The target is small ribosomal subunit protein bS6 from Actinomycetota.

Target sequence: MRHYEIMVILDSSLEERTVAPSLDTYLNVIRTAGGSVEKTDVWGRRRLAYEIDKKTEGIYAVIDLQATPAAVAELDRQLRLNESVLRTKVIRPEVR

Starting nanobody, numbered sequentially along the chain: QVQLQESGGGLVQPGGSLRLSCAASGFTVSNYPMSWVRQAPGEGREWVSTIAIFLDTTYYADSVKGRFTIARDNVKNTLYLLMDSLKSDDTAVYYCARIDALRLKYDYWGQGTQVTVSS

Modelled complex:
């Protein structure tokens, strides 16, 4: 198990209060592989540094995990299939 | 087929307590994130609390933290909101709502139960 952060940028038209509990459903991939979710932090709507799919803002969430690389890769894959997910970025803080 | 029915509202004095119930049918309450949302007369809807699917992770609006507790009973297929230290500002109709986690939206709402806190 290693510490990961996943940044998720979501469509700004979504109901912000549903974001964290909805992401928790995706995080089942992590839990069934024996990992854990340390924190899900929704930062709210932010301006994007550059346009994504003609959007100038998105809802940012950051998720702290203890997981295997394989479980994180599968989570990332499942998130990217959702059309409301604009971008994901997987970060390994202890390697920085 | 999916139905949500709130109950347990009423008139209480400031500082009092209530327990709201949301009986679910047509789905298993533990399979969906669920929220309480309230609406005071002439106001927009205000999110109160959410319980997630896994580990029953809970979220609260700042205005209710430390006073309200969200919980569910999987045997009774029922969502609860335990409200302590009630204030006049808590007066509202309280709705339970189910979250469609794939669409990141509320998809079903109850009819609401009135909570009135008056001095």
């Amino acid at each position: 198990m290693r510490h990961y952060e996943i940044m998720v940028i979501l469509d700004s038209s979504l109901e912000e209060r549903t974001v964290a509990p909805s992401l928790d459903t995706y995080l089942n991939v992590i839990r069934t592989a024996g990992g854990s979710v340390e924190k899900t932090d929704v930062w709210g709507r932010r301006r994007l540094a550059y346009e994504i799919d003609k959007k100038t803002e998105g809802i940012y969430a950051v998720i702290d995990l203890q997981a295997t690389p394989a479980a994180v890769a599968e989570l990332d894959r499942q998130l990217r299939l959702n059309e409301s997910v604009l971008r994901t970025k997987v970060i390994r803080p202890e390697v920085r | 087929q999916v139905q949500l029915q709130e109950s347990g509202g009423g008139l209480v004095q400031p500082g009092g307590s209530l327990r709201l119930s949301c009986a679910a049918s047509g789905f298993t309450v533990s399979n969906y994130p669920m929220s309480w949302v309230r609406q005071a007369p002439g106001e927009g809807r205000e999110w109160v609390s959410t319980i997630a699917i896994f580990l029953d992770t809970t979220y609260y609006a700042d205005s209710v933290k430390g006073r309200f507790t969200i919980a569910r009973d999987n045997v009774k297929n029922t969502l609860y909101l335990l409200m302590d230290s009630l204030k006049s500002d808590d007066t509202a109709v309280y709705y339970c709502a189910r979250i469609d986690a794939l669409r990141l939206k509320y998809d079903y709402w109850g009819q609401g139960t009135q909570v009135t806190v008056s001095s």

All structures here are predictions, and every binding outcome is computed from them rather than measured.

Trial 1 introduces F54Y in CDR2 and K105R in CDR3 of the starting nanobody, and the modelled interface improves. F54 lies against target D24, T25, N28 and R31, with a backbone hydrogen bond to D24, whereas Y54 rests only on R31. Binder A52 also loosens its contact with D24. At position 105, lysine grazes target T18, and arginine grazes both L14 and T18. These contacts do not explain the gain, and neither mutation can be credited alone. Both enter the baseline, the best design so far.

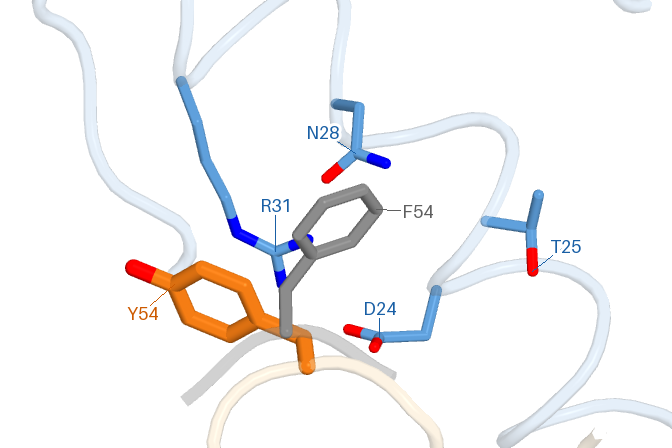
F54Y beside target D24, T25, N28 and R31, with the old side chain in gray, the new one in orange and target residues in blue. Dashes in these pictures mark polar contacts in a single prediction; only those that persist from model to model count as bonds in the text.

Trial 2 makes L104Q in CDR3, and the variant is predicted to bind far more weakly. In the baseline, L104 sits against target L14, V19 and S22 and forms a backbone hydrogen bond to T18. With glutamine, the nanobody cannot be placed reliably. A polar amide is probably a poor substitute for leucine on this largely nonpolar patch, where it would shed water with little compensation. The baseline keeps L104.

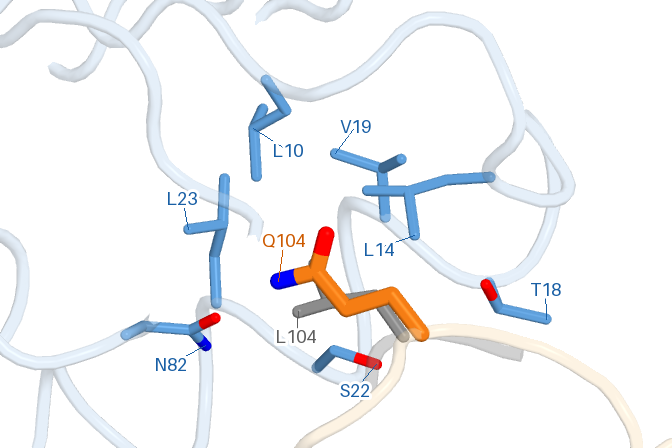
L104Q with target L10, L14, T18, V19, S22, L23 and N82.

In trial 3, the CDR3 mutation A101L gives a poorer predicted binder. The methyl group of A101 fits against S22 and T25 on the target helix, while the leucine variant has no dependable binding geometry. The CDR3 loop may approach the helix too closely here to accommodate a longer, branched side chain. Alanine is retained.

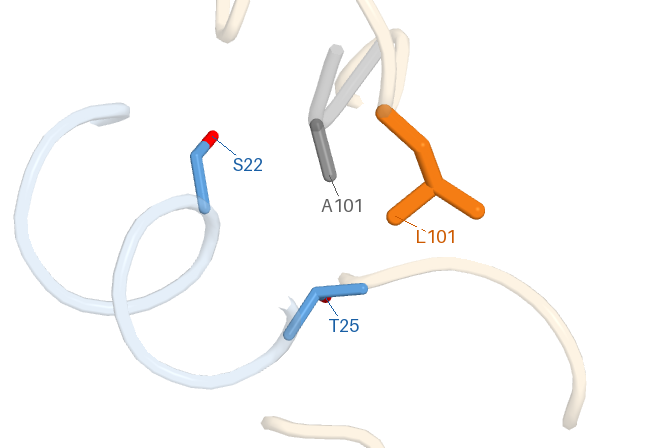
A101L, superimposed on the baseline pose, beside target S22 and T25.

Trial 4 combines A52W in CDR2 with L102F in CDR3, and the modelled interface deteriorates sharply. Beforehand, A52 lightly brushes target P21 and D24, and L102 makes a backbone hydrogen bond to target N82. The variant's position is too uncertain to assign new contacts. Tryptophan in place of a small residue near the helix could cause crowding, but its effect cannot be separated from that of the phenylalanine. Neither mutation is kept.

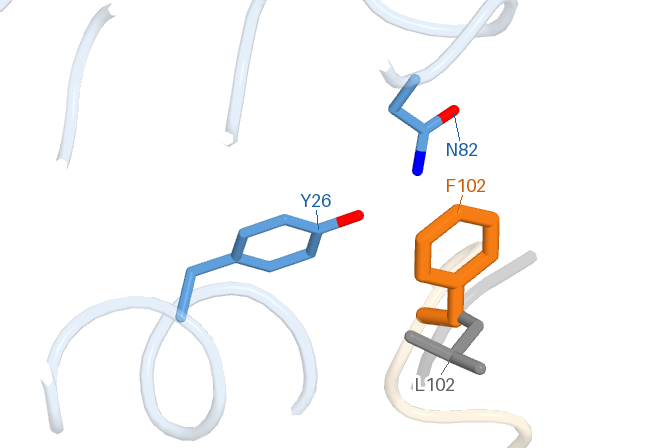
L102F, superimposed on the baseline pose, near target Y26 and N82.

Trial 5 pairs P33Y in CDR1 with A101S in CDR3, a combination predicted to be very harmful. Binder P33 normally rests on target P21, and A101 on target S22 and T25. No trustworthy arrangement emerges for the variant. Tyrosine replaces a compact, rigid ring with a much larger one, and serine adds a hydroxyl at a close contact, so either could disturb the fit along the helix. The baseline is unchanged.

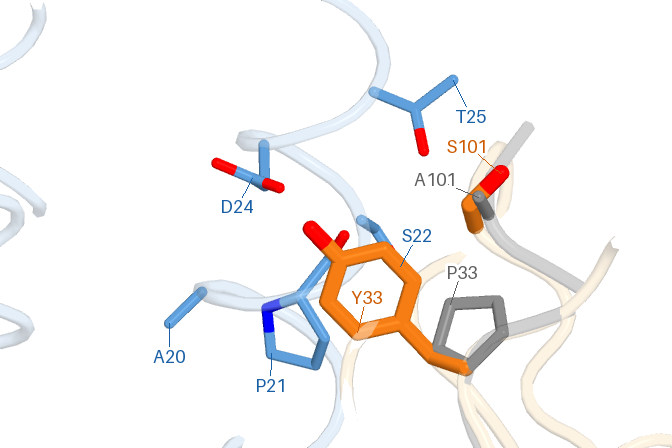
P33Y and A101S, overlaid on the baseline pose, with target A20, P21, S22, D24 and T25.

With I99D and R103Y, both in CDR3, the modelled interaction in trial 6 gets much weaker. I99 supplies a hydrophobic surface against target T18 and P21, whereas R103 only skims target L14. The mutated nanobody has no well-defined placement. Burying a carboxylate where isoleucine sits is a plausible cost, although the tyrosine may also contribute. Both mutations are dropped.

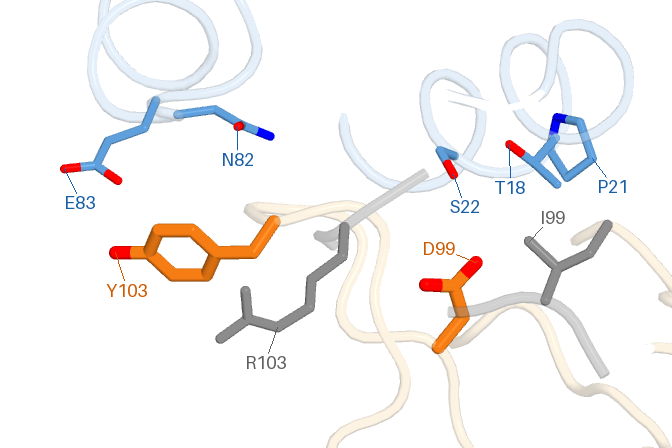
I99D and R103Y with target T18, P21, S22, N82 and E83.

Trial 7 makes D100Q in CDR3 and yields a far poorer predicted binder. D100 has only a glancing contact with target S22, yet the glutamine variant cannot be positioned with confidence. Direct contacts do not account for so large an effect. The short, charged aspartate may instead help to hold the loop in shape, and it stays in the baseline.

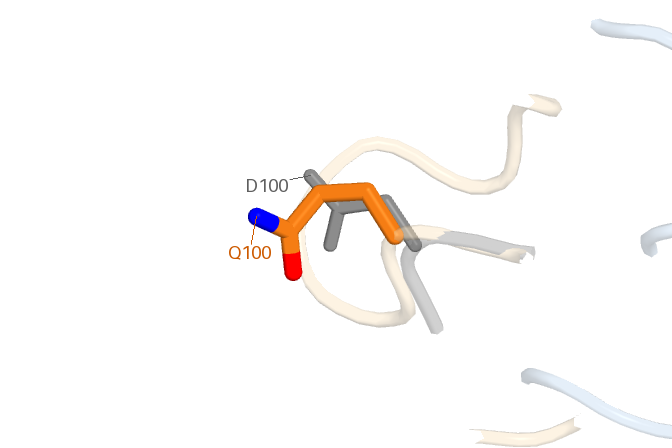
D100Q, with no target residue near enough to be drawn.

Trial 8 introduces L104F in CDR3, and the nanobody is predicted to bind more tightly. Phenylalanine preserves the leucine's contacts with target L14, V19 and S22 and its backbone hydrogen bond to T18. It also reaches target L10, L23 and S84, and its main chain forms a hydrogen bond with that of target E15. The larger ring appears to fill this hydrophobic pocket more completely, consistent with the poor result for polar glutamine. F104 joins the baseline.

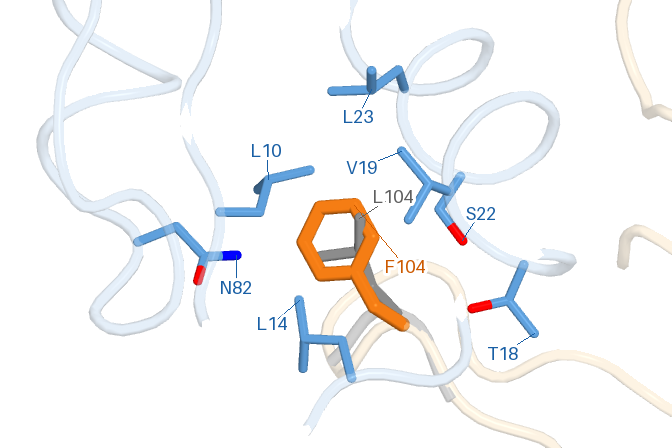
L104F among target L10, L14, T18, V19, S22, L23 and N82.

In trial 9, T50G in CDR2 is predicted to be helpful. T50 leans on target P21, while glycine makes no persistent contact. Elsewhere, binder A52 regains target D24 and binder Y54 settles against target T25 and N28, although binder R105 loses a backbone hydrogen bond to T18. Removing the side chain may let CDR2 sit differently along the helix, which would make the benefit indirect. G50 is carried forward.

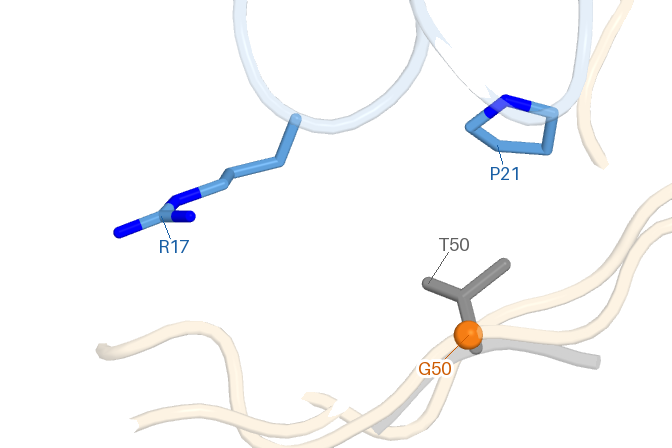
T50G near target R17 and P21.

Trial 10 makes L102P in CDR3, and the modelled interaction gets stronger. Leucine and proline both form a backbone hydrogen bond to target N82, so the contacts offer no explanation. Because proline restricts backbone rotation, it may favor a loop shape that already suits the target. P102 becomes part of the baseline.

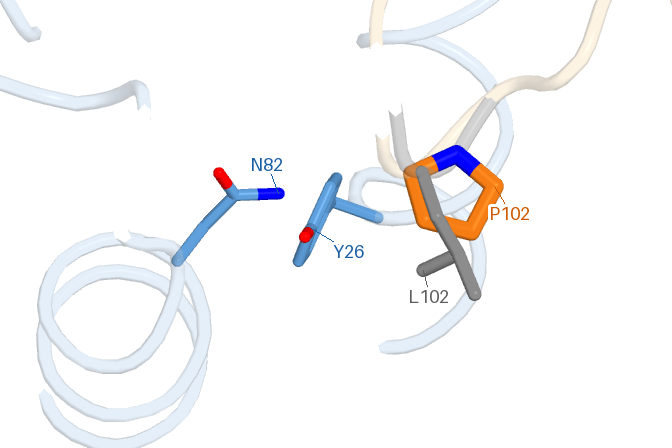
L102P beside target Y26 and N82.

The CDR3 mutation Y106L in trial 11 makes the modelled interface deteriorate markedly. Y106 lies against target E15 and T18, but leucine retains only T18. The long, flat aromatic side chain seems better able to span the junction between the target's loop and helix, and hydrophobic character alone appears insufficient. Tyrosine remains in place.

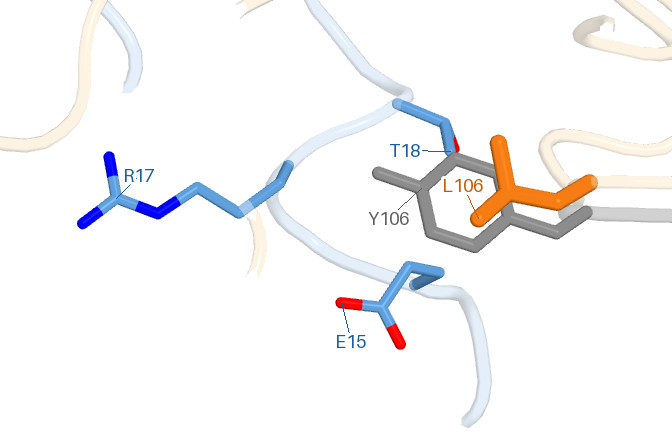
Y106L with target E15, R17 and T18.

Trial 12 combines I51E and Y54D in CDR2, and the variant is predicted to bind much more weakly. Position 51 scarcely meets target P21 with either side chain. At position 54, the tyrosine's contacts with target T25 and N28 give way to packing and a salt bridge between aspartate and target R31, while binder I53 picks up T25. The new charge pair is not enough to rescue the variant. Lost aromatic packing or a charge at the normally inward-facing position 51 could be responsible, and neither mutation is adopted.

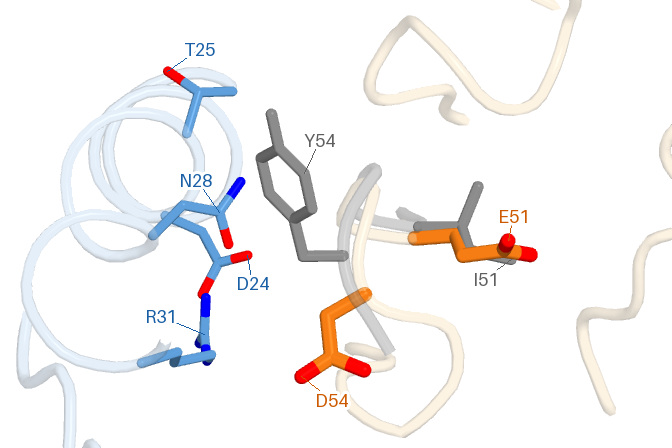
I51E and Y54D with target D24, T25, N28 and R31.

In trial 13, G50T and L55G in CDR2 are together predicted to be harmless, leaving the design about level with the baseline. Threonine recovers its contact with target P21, G55 loses the leucine's faint contact with target R31, and binder A101 gains a backbone hydrogen bond to target S22. Given trial 9, the mutations may offset each other, or the advantage of G50 may depend on the surrounding sequence. The baseline keeps G50 and L55.

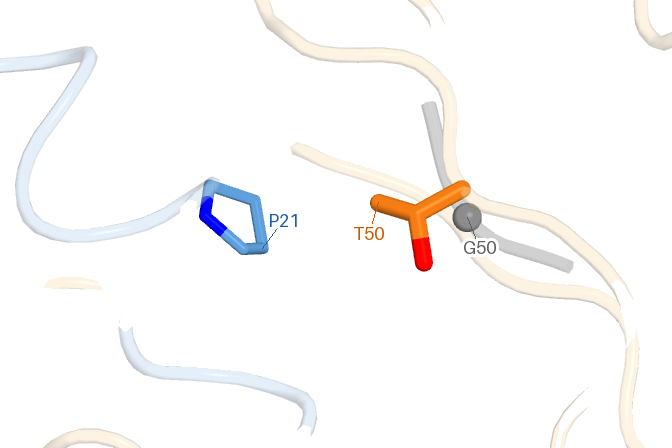
G50T beside target P21.

Trial 14 makes the CDR3 reversion F104L, and the modelled interaction gets far weaker. Leucine still meets target L10, L14, V19 and S22 and keeps the backbone hydrogen bond to T18. However, it no longer reaches target L23 or S84, and the main-chain hydrogen bond with E15 disappears. This agrees with trial 8 and suggests that the pocket rewards size and shape as well as hydrophobicity. F104 is retained.

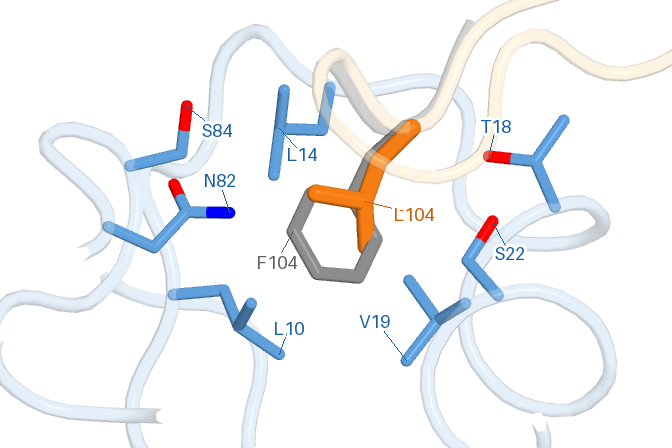
F104L among target L10, L14, T18, V19, S22, N82 and S84.

Trial 15 pairs P102L with F104N in CDR3, giving a much poorer predicted binder. The complex is too uncertain to show what replaces the hydrogen bond from P102 to target N82 or the packing of F104 in its pocket. P102L alone would restore the design from trial 9, which has a defined interface, so the loss of a reliable placement points to F104N. Like glutamine, asparagine presumably suits the nonpolar pocket poorly. Both mutations are discarded.

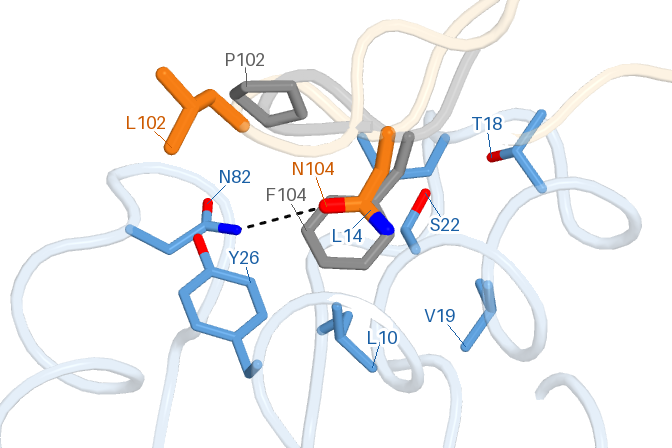
P102L and F104N with target L10, L14, T18, V19, S22, Y26 and N82.

In trial 16, I99L in CDR3 is predicted to be strongly harmful. Leucine keeps the contacts with target T18 and P21 and adds S22. Hydrogen bonds also appear from binder Y54 to target N28 and from the binder A101 backbone to S22. Against this, Y54 leaves target T25, and target E15 loses both its main-chain bond with binder F104 and its contact with binder Y106. Moving the side-chain branch point may shift the neighboring residues enough to outweigh the local gains. Isoleucine stays.

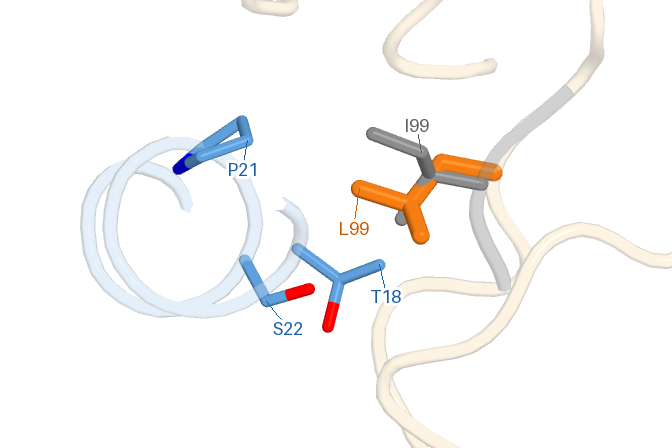
I99L beside target T18, P21 and S22.

Trial 17 introduces Y59V in CDR2, and the modelled interface deteriorates substantially. Y59 covers target A20 and P21, whereas valine makes no lasting contact. Binder A52 also loses target D24, and binder Y54 loses T25 and N28, although binder A101 gains contact with T25 and a backbone hydrogen bond to S22. Valine is probably too short to reach the helix and help seat CDR2 against it. The baseline keeps Y59.

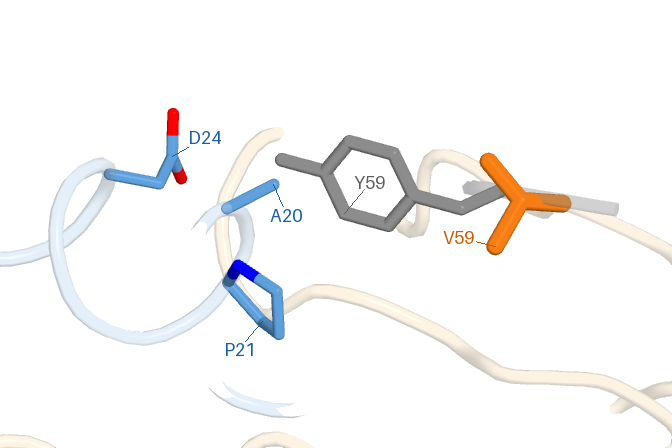
Y59V with target A20, P21 and D24.

The best design overall is the baseline established in trial 10, which carries T50G, F54Y, L102P, L104F and K105R. It is a far better predicted binder than the starting nanobody, and its interface is modelled with confidence.

Final sequence: QVQLQESGGGLVQPGGSLRLSCAASGFTVSNYPMSWVRQAPGEGREWVSGIAIYLDTTYYADSVKGRFTIARDNVKNTLYLLMDSLKSDDTAVYYCARIDAPRFRYDYWGQGTQVTVSS

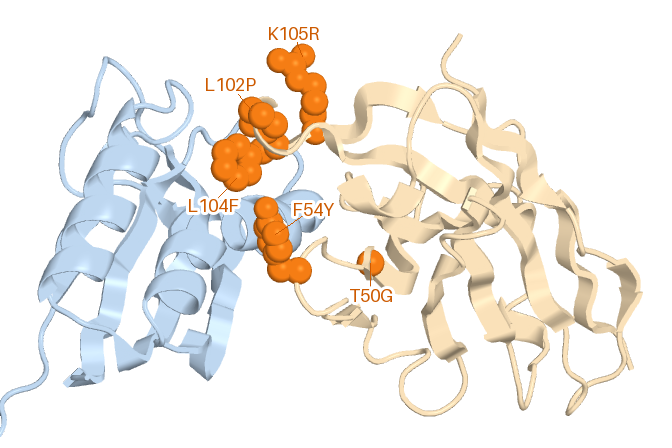
The whole final complex, with the target in pale blue, the binder in pale orange and side chains that differ from the start as orange spheres.

The predictions favor a binder that follows the target helix from R17 to N28 and fills the adjacent hydrophobic pocket. The clearest preference is at binder position 104, where phenylalanine contacts target L10, L14, V19, S22, L23 and S84 while its backbone bonds to E15 and T18. Leucine is less effective there, and polar amides are poorer still. In the rest of CDR3, the predictions favor beta-branched I99 against target T18 and P21, small A101 against S22, rigid P102 with its backbone bond to N82, and aromatic Y106 across E15 and T18. Binder D100 is preferred to glutamine despite making little contact.

Along the helix, binder Y59 provides aromatic reach to target A20 and P21, with binder P33 and A52 also gathered around P21. Framework W47 of the binder meets target R17 but is untested, and binder Y54 lies on target T25 and N28 but is never varied alone. Glycine at binder position 50 is favored in at least one sequence context.

The predictions argue against polar amides at binder position 104, extra bulk at 101, leucine at 99, and smaller aliphatic replacements for the tyrosines at 59 and 106. Large aromatics at 33 and 52 and acidic residues at 51, 54 and 99 also warrant caution, although the evidence for these comes only from paired mutations.